User: How can a binder cover nonpolar patches while also satisfying the acidic side chains and backbone groups beside them? That is the problem at this site on a bacterial CdiI immunity protein domain-containing protein.

The target is: MNLPLTELQQFFGAYFNQDWTAEHSSADEVIDSFLLDSQRDVITTVKMEIIELINTYTNEPEFQNNLFHEQHCYYYYPNQWTSGPSWLNHIIVKFDEHLLKQENPI

The starting minibinder is: SEEDLELVKRKVLEFIEENFGNKDFEIKVLDKLPKNLYEDDNKLYLPKVGPGKYFAIFRHKGELKILLVRLKDGEVRIHQIR

Computed backbone of the complex, before any changes:
Amino acid sequence: MNLPLTELQQFFGAYFNQDWTAEHSSADEVIDSFLLDSQRDVITTVKMEIIELINTYTNEPEFQNNLFHEQHCYYYYPNQWTSGPSWLNHIIVKFDEHLLKQENPI
Amino acid sequence: SEEDLELVKRKVLEFIEENFGNKDFEIKVLDKLPKNLYEDDNKLYLPKVGPGKYFAIFRHKGELKILLVRLKDGEVRIHQIR
């Protein structure tokens, strides 16, 4: 069965949407809002799909083409990050920190 | 809320009628994206993907169309992504 959107496409398309700057002042705030809104299994699935994306597109032009056009991400990360993988690894770090805090909910 | 959901439904149908000329849909409100999509042109899938965030998924002339729908402070914004 063909699903219309992967969890990764839903993450980028819904949270880094065309008007994301009207809701948030930084990409990190967008990531934090996703983490607050999402269950552990969704976060884990998106993390694994991020890793797959980094491993699939090993040169920057191909990475950008996929991220901006297939994943529907409207954050222009080159203004702040030297490469797509460098930004996506940052996302993984934020995901891991959040998941660790969930193991110790106080 | 029911009021928020009814607003979202109305705005989505208005957008589709204005941009595609079709409005006779059976709306399927969902907590997440369904695993099976009908090929029926009369279905509109409305999965919720976050607080105030939905996708609207429907067929137009046999092709699957996807809208991002955002509700914030009583305002609905809609963007076609596919």

Reply: Burying nonpolar surface generally helps, but polar groups stripped of water need new partners. All structures and outcomes here are computational predictions rather than measured results.

User: What does R82Y do at the binder's C terminus, on strand 5?

Reply: It is strongly disfavored by the calculation. Arginine donates a hydrogen bond to the backbone of target P4, whereas tyrosine finds no lasting partner, so a long, flexible donor seems valuable here. The starting sequence remains the working design.

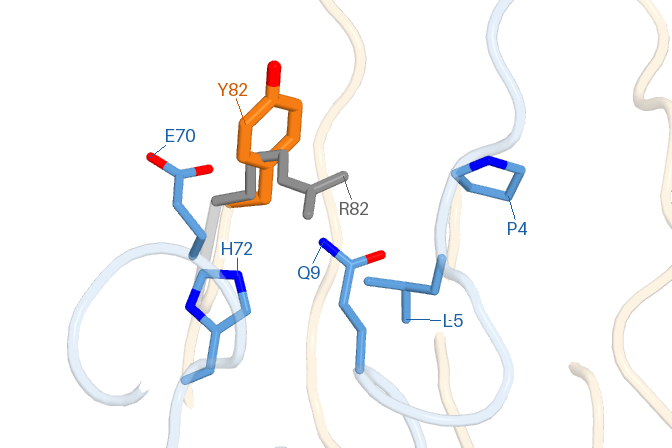
R82Y is shown with target P4, L5, Q9, E70 and H72, with the old side chain gray, the new one orange and target residues blue. The close-ups each come from a single predicted structure, whose polar contacts are dashed; the text counts only contacts that most of the models share.

User: And L68T, on strand 4?

Reply: This variant is a better predicted binder and becomes the working design. Leucine rests against target A14 and N17, while threonine only grazes G13 and Q18. Binder F55 gains contact with target G13, although binder R70 loses its salt bridge to D19. A smaller, more polar residue may let the sheet settle closer.

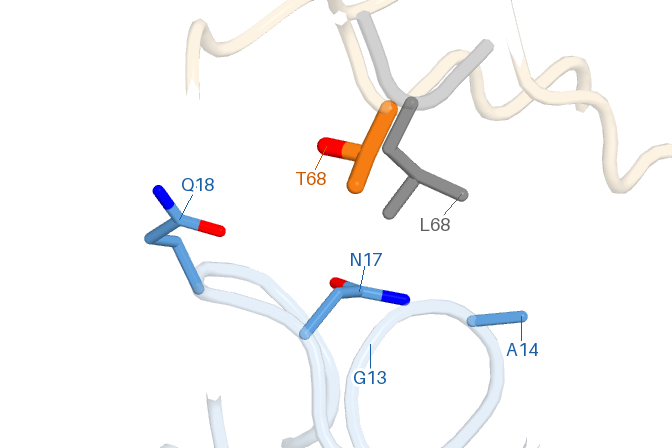
L68T is shown with target G13, A14, N17 and Q18.

User: How does the loop substitution L33M fare?

Reply: The calculation favors it, and it is carried forward. Both residues lie against target P4, L5 and Q10, so the contacts alone do not explain the gain. Flexible, unbranched methionine may fit that surface more easily.

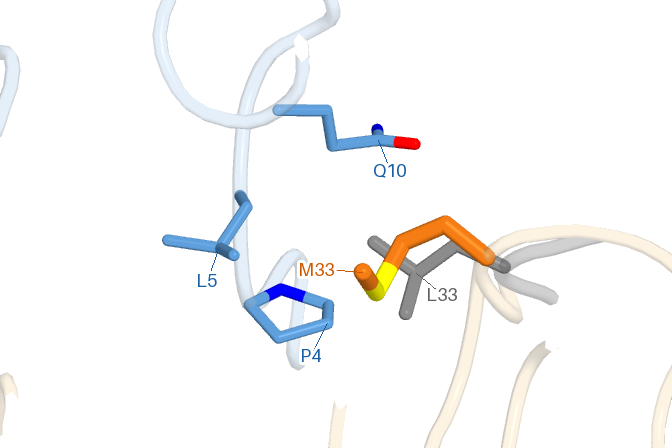
L33M appears beside target P4, L5 and Q10.

User: What about N36G, in the same loop?

Reply: The prediction is essentially unchanged, so N36 stays. Asparagine brushes target M1, and glycine brushes M1, N2 and L3. Such glancing contacts probably contribute little.

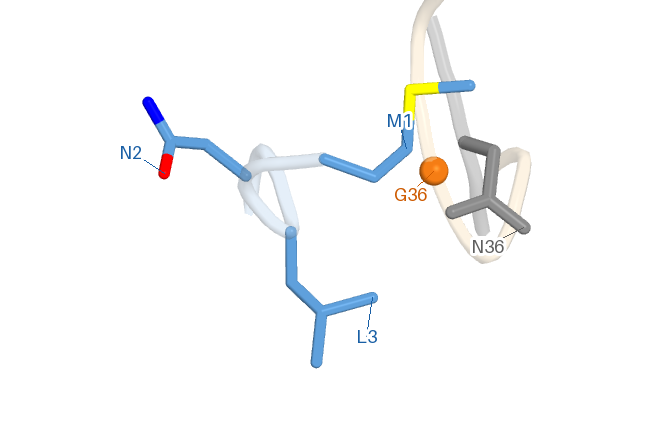
N36G is shown with target M1, N2 and L3.

User: And D31P?

Reply: It makes no appreciable difference and is not kept. Neither residue at this loop position engages the target steadily, which may explain why trading a charge for a rigid ring is tolerated.

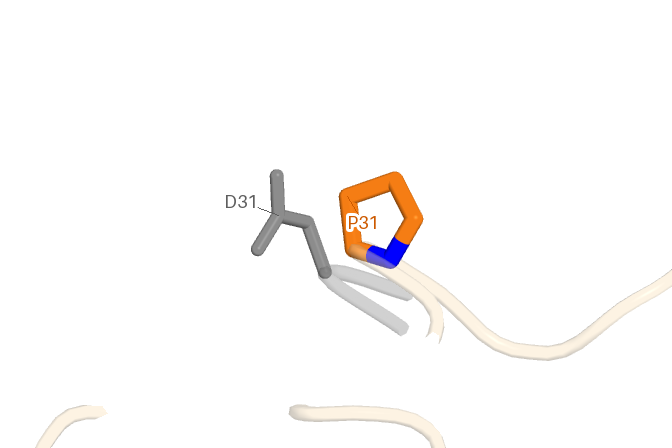
D31P is shown with no target residue near enough to draw.

User: What happens with R77H, on strand 5?

Reply: Predicted binding holds level, and R77 stays. Arginine forms a salt bridge with target D19, which histidine hardly reaches. That bridge appears dispensable in this setting.

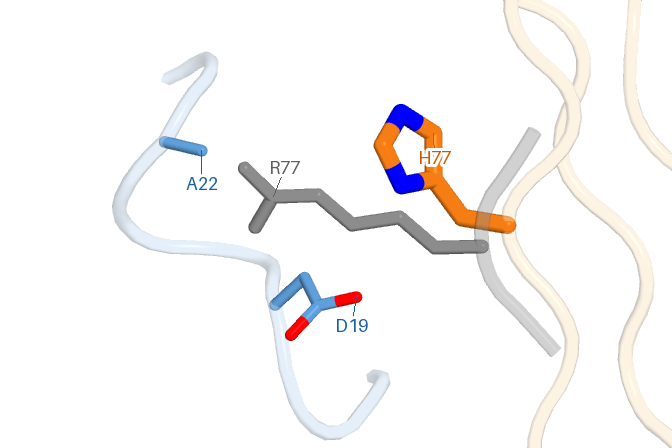
R77H appears beside target D19 and A22.

User: And K53E, on strand 3?

Reply: That is a far poorer predicted binder, and it is discarded. Lysine lies against target A14 and Y15. With glutamate, the binder cannot be placed reliably, so its new contacts are unknown. Repulsion from nearby acidic target residues such as E23 is a plausible cause.

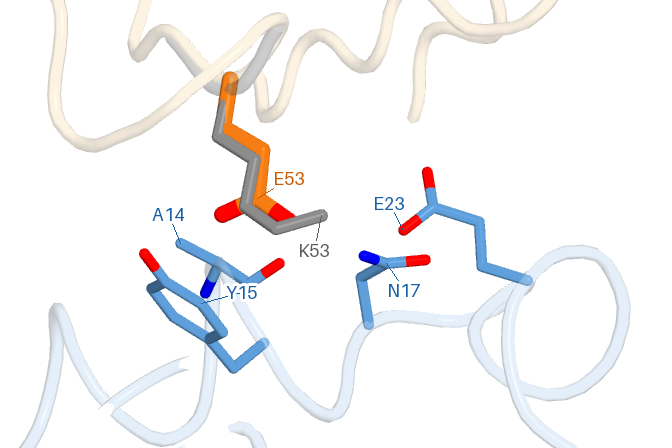
K53E is laid onto the earlier design's pose, with target A14, Y15, N17 and E23.

User: What do Q80S and I81E do together on strand 5?

Reply: The pair is disfavored by the calculation and dropped. Position 80 skims target Q18 either way. Glutamate at 81 keeps isoleucine's contact with target H72 and adds a hydrogen bond to it, while binder H79 gains one to Q18. The cost of partly burying a charge may outweigh those bonds, but neither substitution is tested alone.

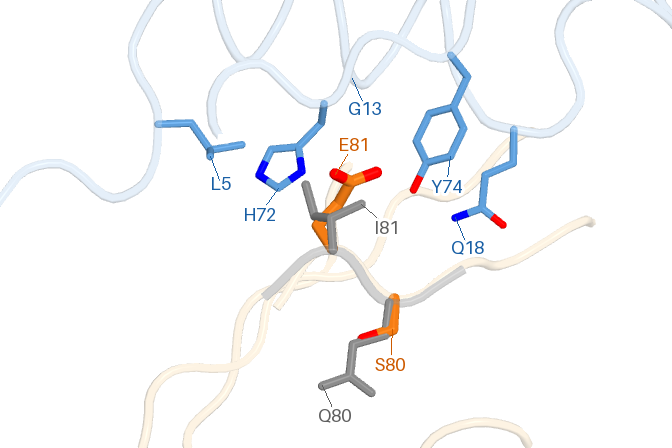
Q80S and I81E are shown with target L5, G13, Q18, H72 and Y74.

User: How about R70H, on strand 4?

Reply: It comes out about even, so R70 remains. Histidine stays against target E23, replacing the salt bridge with a hydrogen bond, and binder N36 settles against target M1. One polar interaction with E23 can apparently stand in for another.

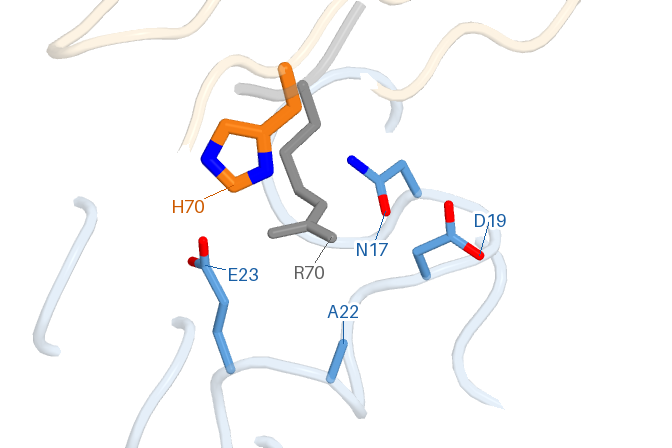
R70H appears with target N17, D19, A22 and E23.

User: And K35R, in the loop?

Reply: The calculation shows no real preference, and K35 is retained. Lysine lightly touches target M1, N2 and L3, while arginine sits more fully against M1 and L3. Extra contact at this end of the target seems to earn little.

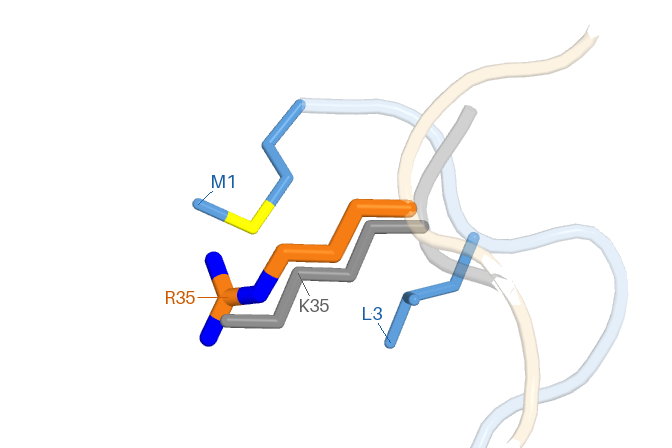
K35R is shown beside target M1 and L3.

User: What comes of combining D24E and K53R?

Reply: The result is a better predicted binder, and both enter the working design. Loop position 24 has no stable target contact before or after. At 53, lysine lies against target A14 and Y15; arginine keeps the Y15 contact, hydrogen bonds to the A14 backbone and forms a salt bridge with E23.

Elsewhere, binder T68 gains a hydrogen bond to the target's G13 backbone, K72 a salt bridge to target E23, and the Q80 backbone a hydrogen bond to target Q18. Arginine's several donors offer a likely explanation, though its effect is not separated from that of D24E.

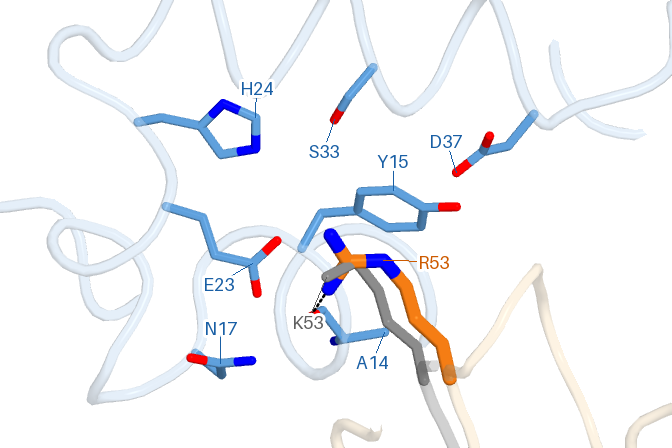
K53R is shown with target A14, Y15, N17, E23, H24, S33 and D37.

User: And G50N with R59H?

Reply: Predicted binding is much the same, so neither is adopted. The loop glycine only grazes target Y15, whereas asparagine hydrogen bonds to Y15 and S38 and rests on D37. Position 59, on strand 3, has no steady partner in either form. Binder R53 gains packing against target A14 as R77 loses it against D19. The new bonds may merely repay the cost of displacing water.

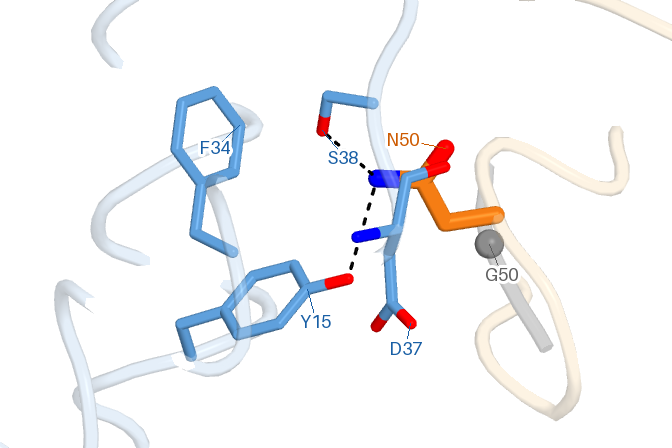
G50N appears with target Y15, F34, D37 and S38.

User: What if M33L puts leucine back in the loop?

Reply: The calculation disfavors the reversal, so methionine stays. Target P4, L5 and Q10 remain in contact, and binder H79 gains a hydrogen bond to Q18. However, binder T68 and the backbones of Q80 and I81 lose their bonds to target G13, Q18 and H72, respectively. The fit at 33 may therefore influence how the whole sheet sits.

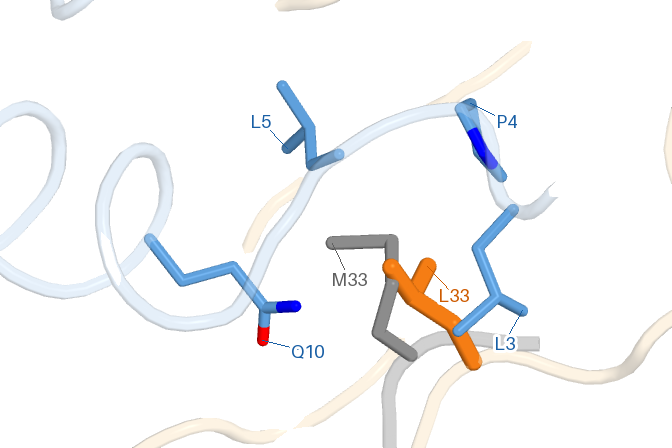
M33L is shown with target L3, P4, L5 and Q10.

User: How does R70M compare?

Reply: It is a poorer predicted binder and is set aside. Methionine still touches target E23 but cannot form the salt bridge, and the same hydrogen bonds from binder T68, Q80 and I81 disappear. Since histidine is tolerated in an earlier working design, position 70 seems to need a polar partner for E23, though not necessarily a charged one.

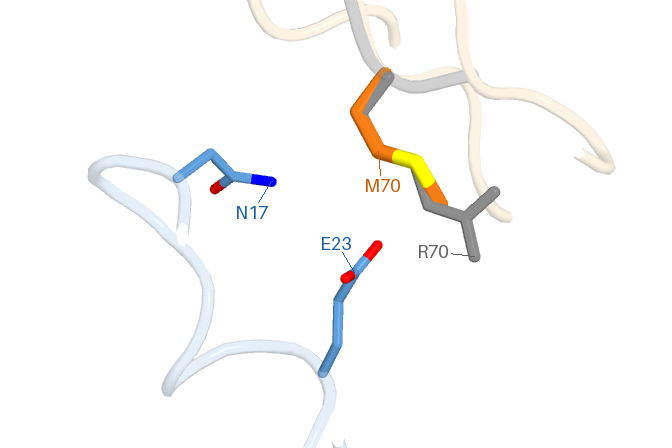
R70M appears beside target N17 and E23.

User: And K72R, on strand 4?

Reply: This substitution is neutral in the calculation, and K72 stays. Both side chains lie against target E23 and form a salt bridge with it, so either positive group appears adequate.

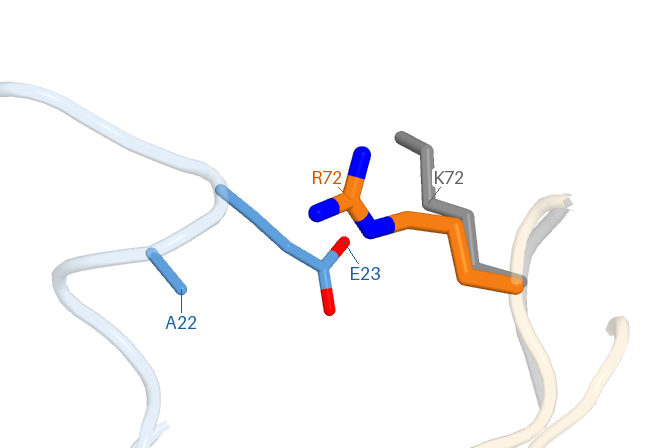
K72R is shown with target A22 and E23.

User: What about R70N on strand 4 with H79G on strand 5?

Reply: This variant is disfavored by the calculation, leaving the working design as it is. Asparagine loses arginine's salt bridge and only skims target A14, N17 and E23. Glycine gives up histidine's packing against target Q18 and D19 and its hydrogen bond to D19, merely brushing Q18.

Binder K72 and R77 also lose their salt bridges, though K72 gains a bond to the target's E23 backbone, and T68 touches target G13 without hydrogen bonding. The shorter residues probably cannot sustain this polar network, but their separate effects are unknown.

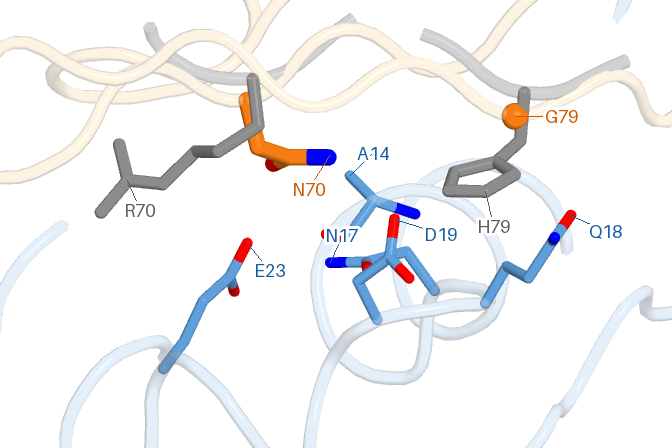
R70N and H79G appear with target A14, N17, Q18, D19 and E23.

User: Which design is best overall?

Reply: The one carrying D24E, L33M, K53R and L68T. It is a far better predicted binder than the start, with a confidently modelled interface.

Its sequence is: SEEDLELVKRKVLEFIEENFGNKEFEIKVLDKMPKNLYEDDNKLYLPKVGPGRYFAIFRHKGELKILTVRLKDGEVRIHQIR

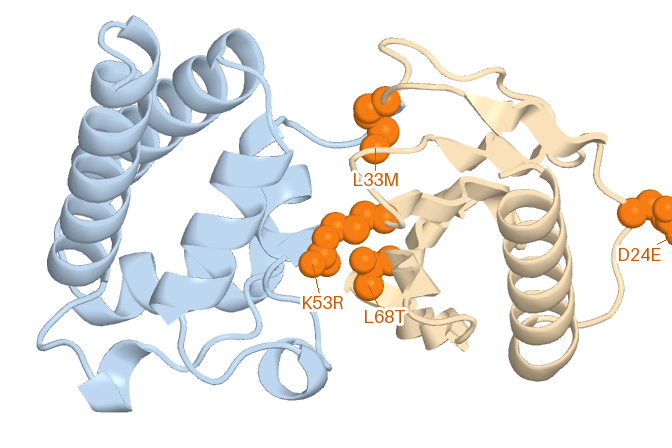
The whole final complex shows the target in pale blue, the binder in pale orange and side chains that differ from the start as orange spheres.

User: What does this target want from a binder?

Reply: The predictions favor a nonpolar patch bordered by hydrogen bond donors and positive charge. Binder M33, F55, I57 and I66 together cover target P4, L5, Q10, G13 and A14. Methionine is preferred to leucine at 33, while the other three go untested. At 68, small, polar threonine is preferred to leucine, and it bonds to the target's G13 backbone in the final model.

Binder R53, R70 and K72 surround target E23, with histidine tolerated at 70 and arginine at 72. Along strand 5, H79 and the Q80 backbone meet target D19 and Q18, I81 lies against H72 and Y74, and R82 now bonds to H72 instead of P4.

The predictions argue against glutamate at 53, tyrosine at 82, methionine at 70, and the pairs Q80S with I81E and R70N with H79G. Added contacts from loop positions 35 and 50 bring no clear gain, so the predictions favor attention to the central fit and to polar partners for target E23.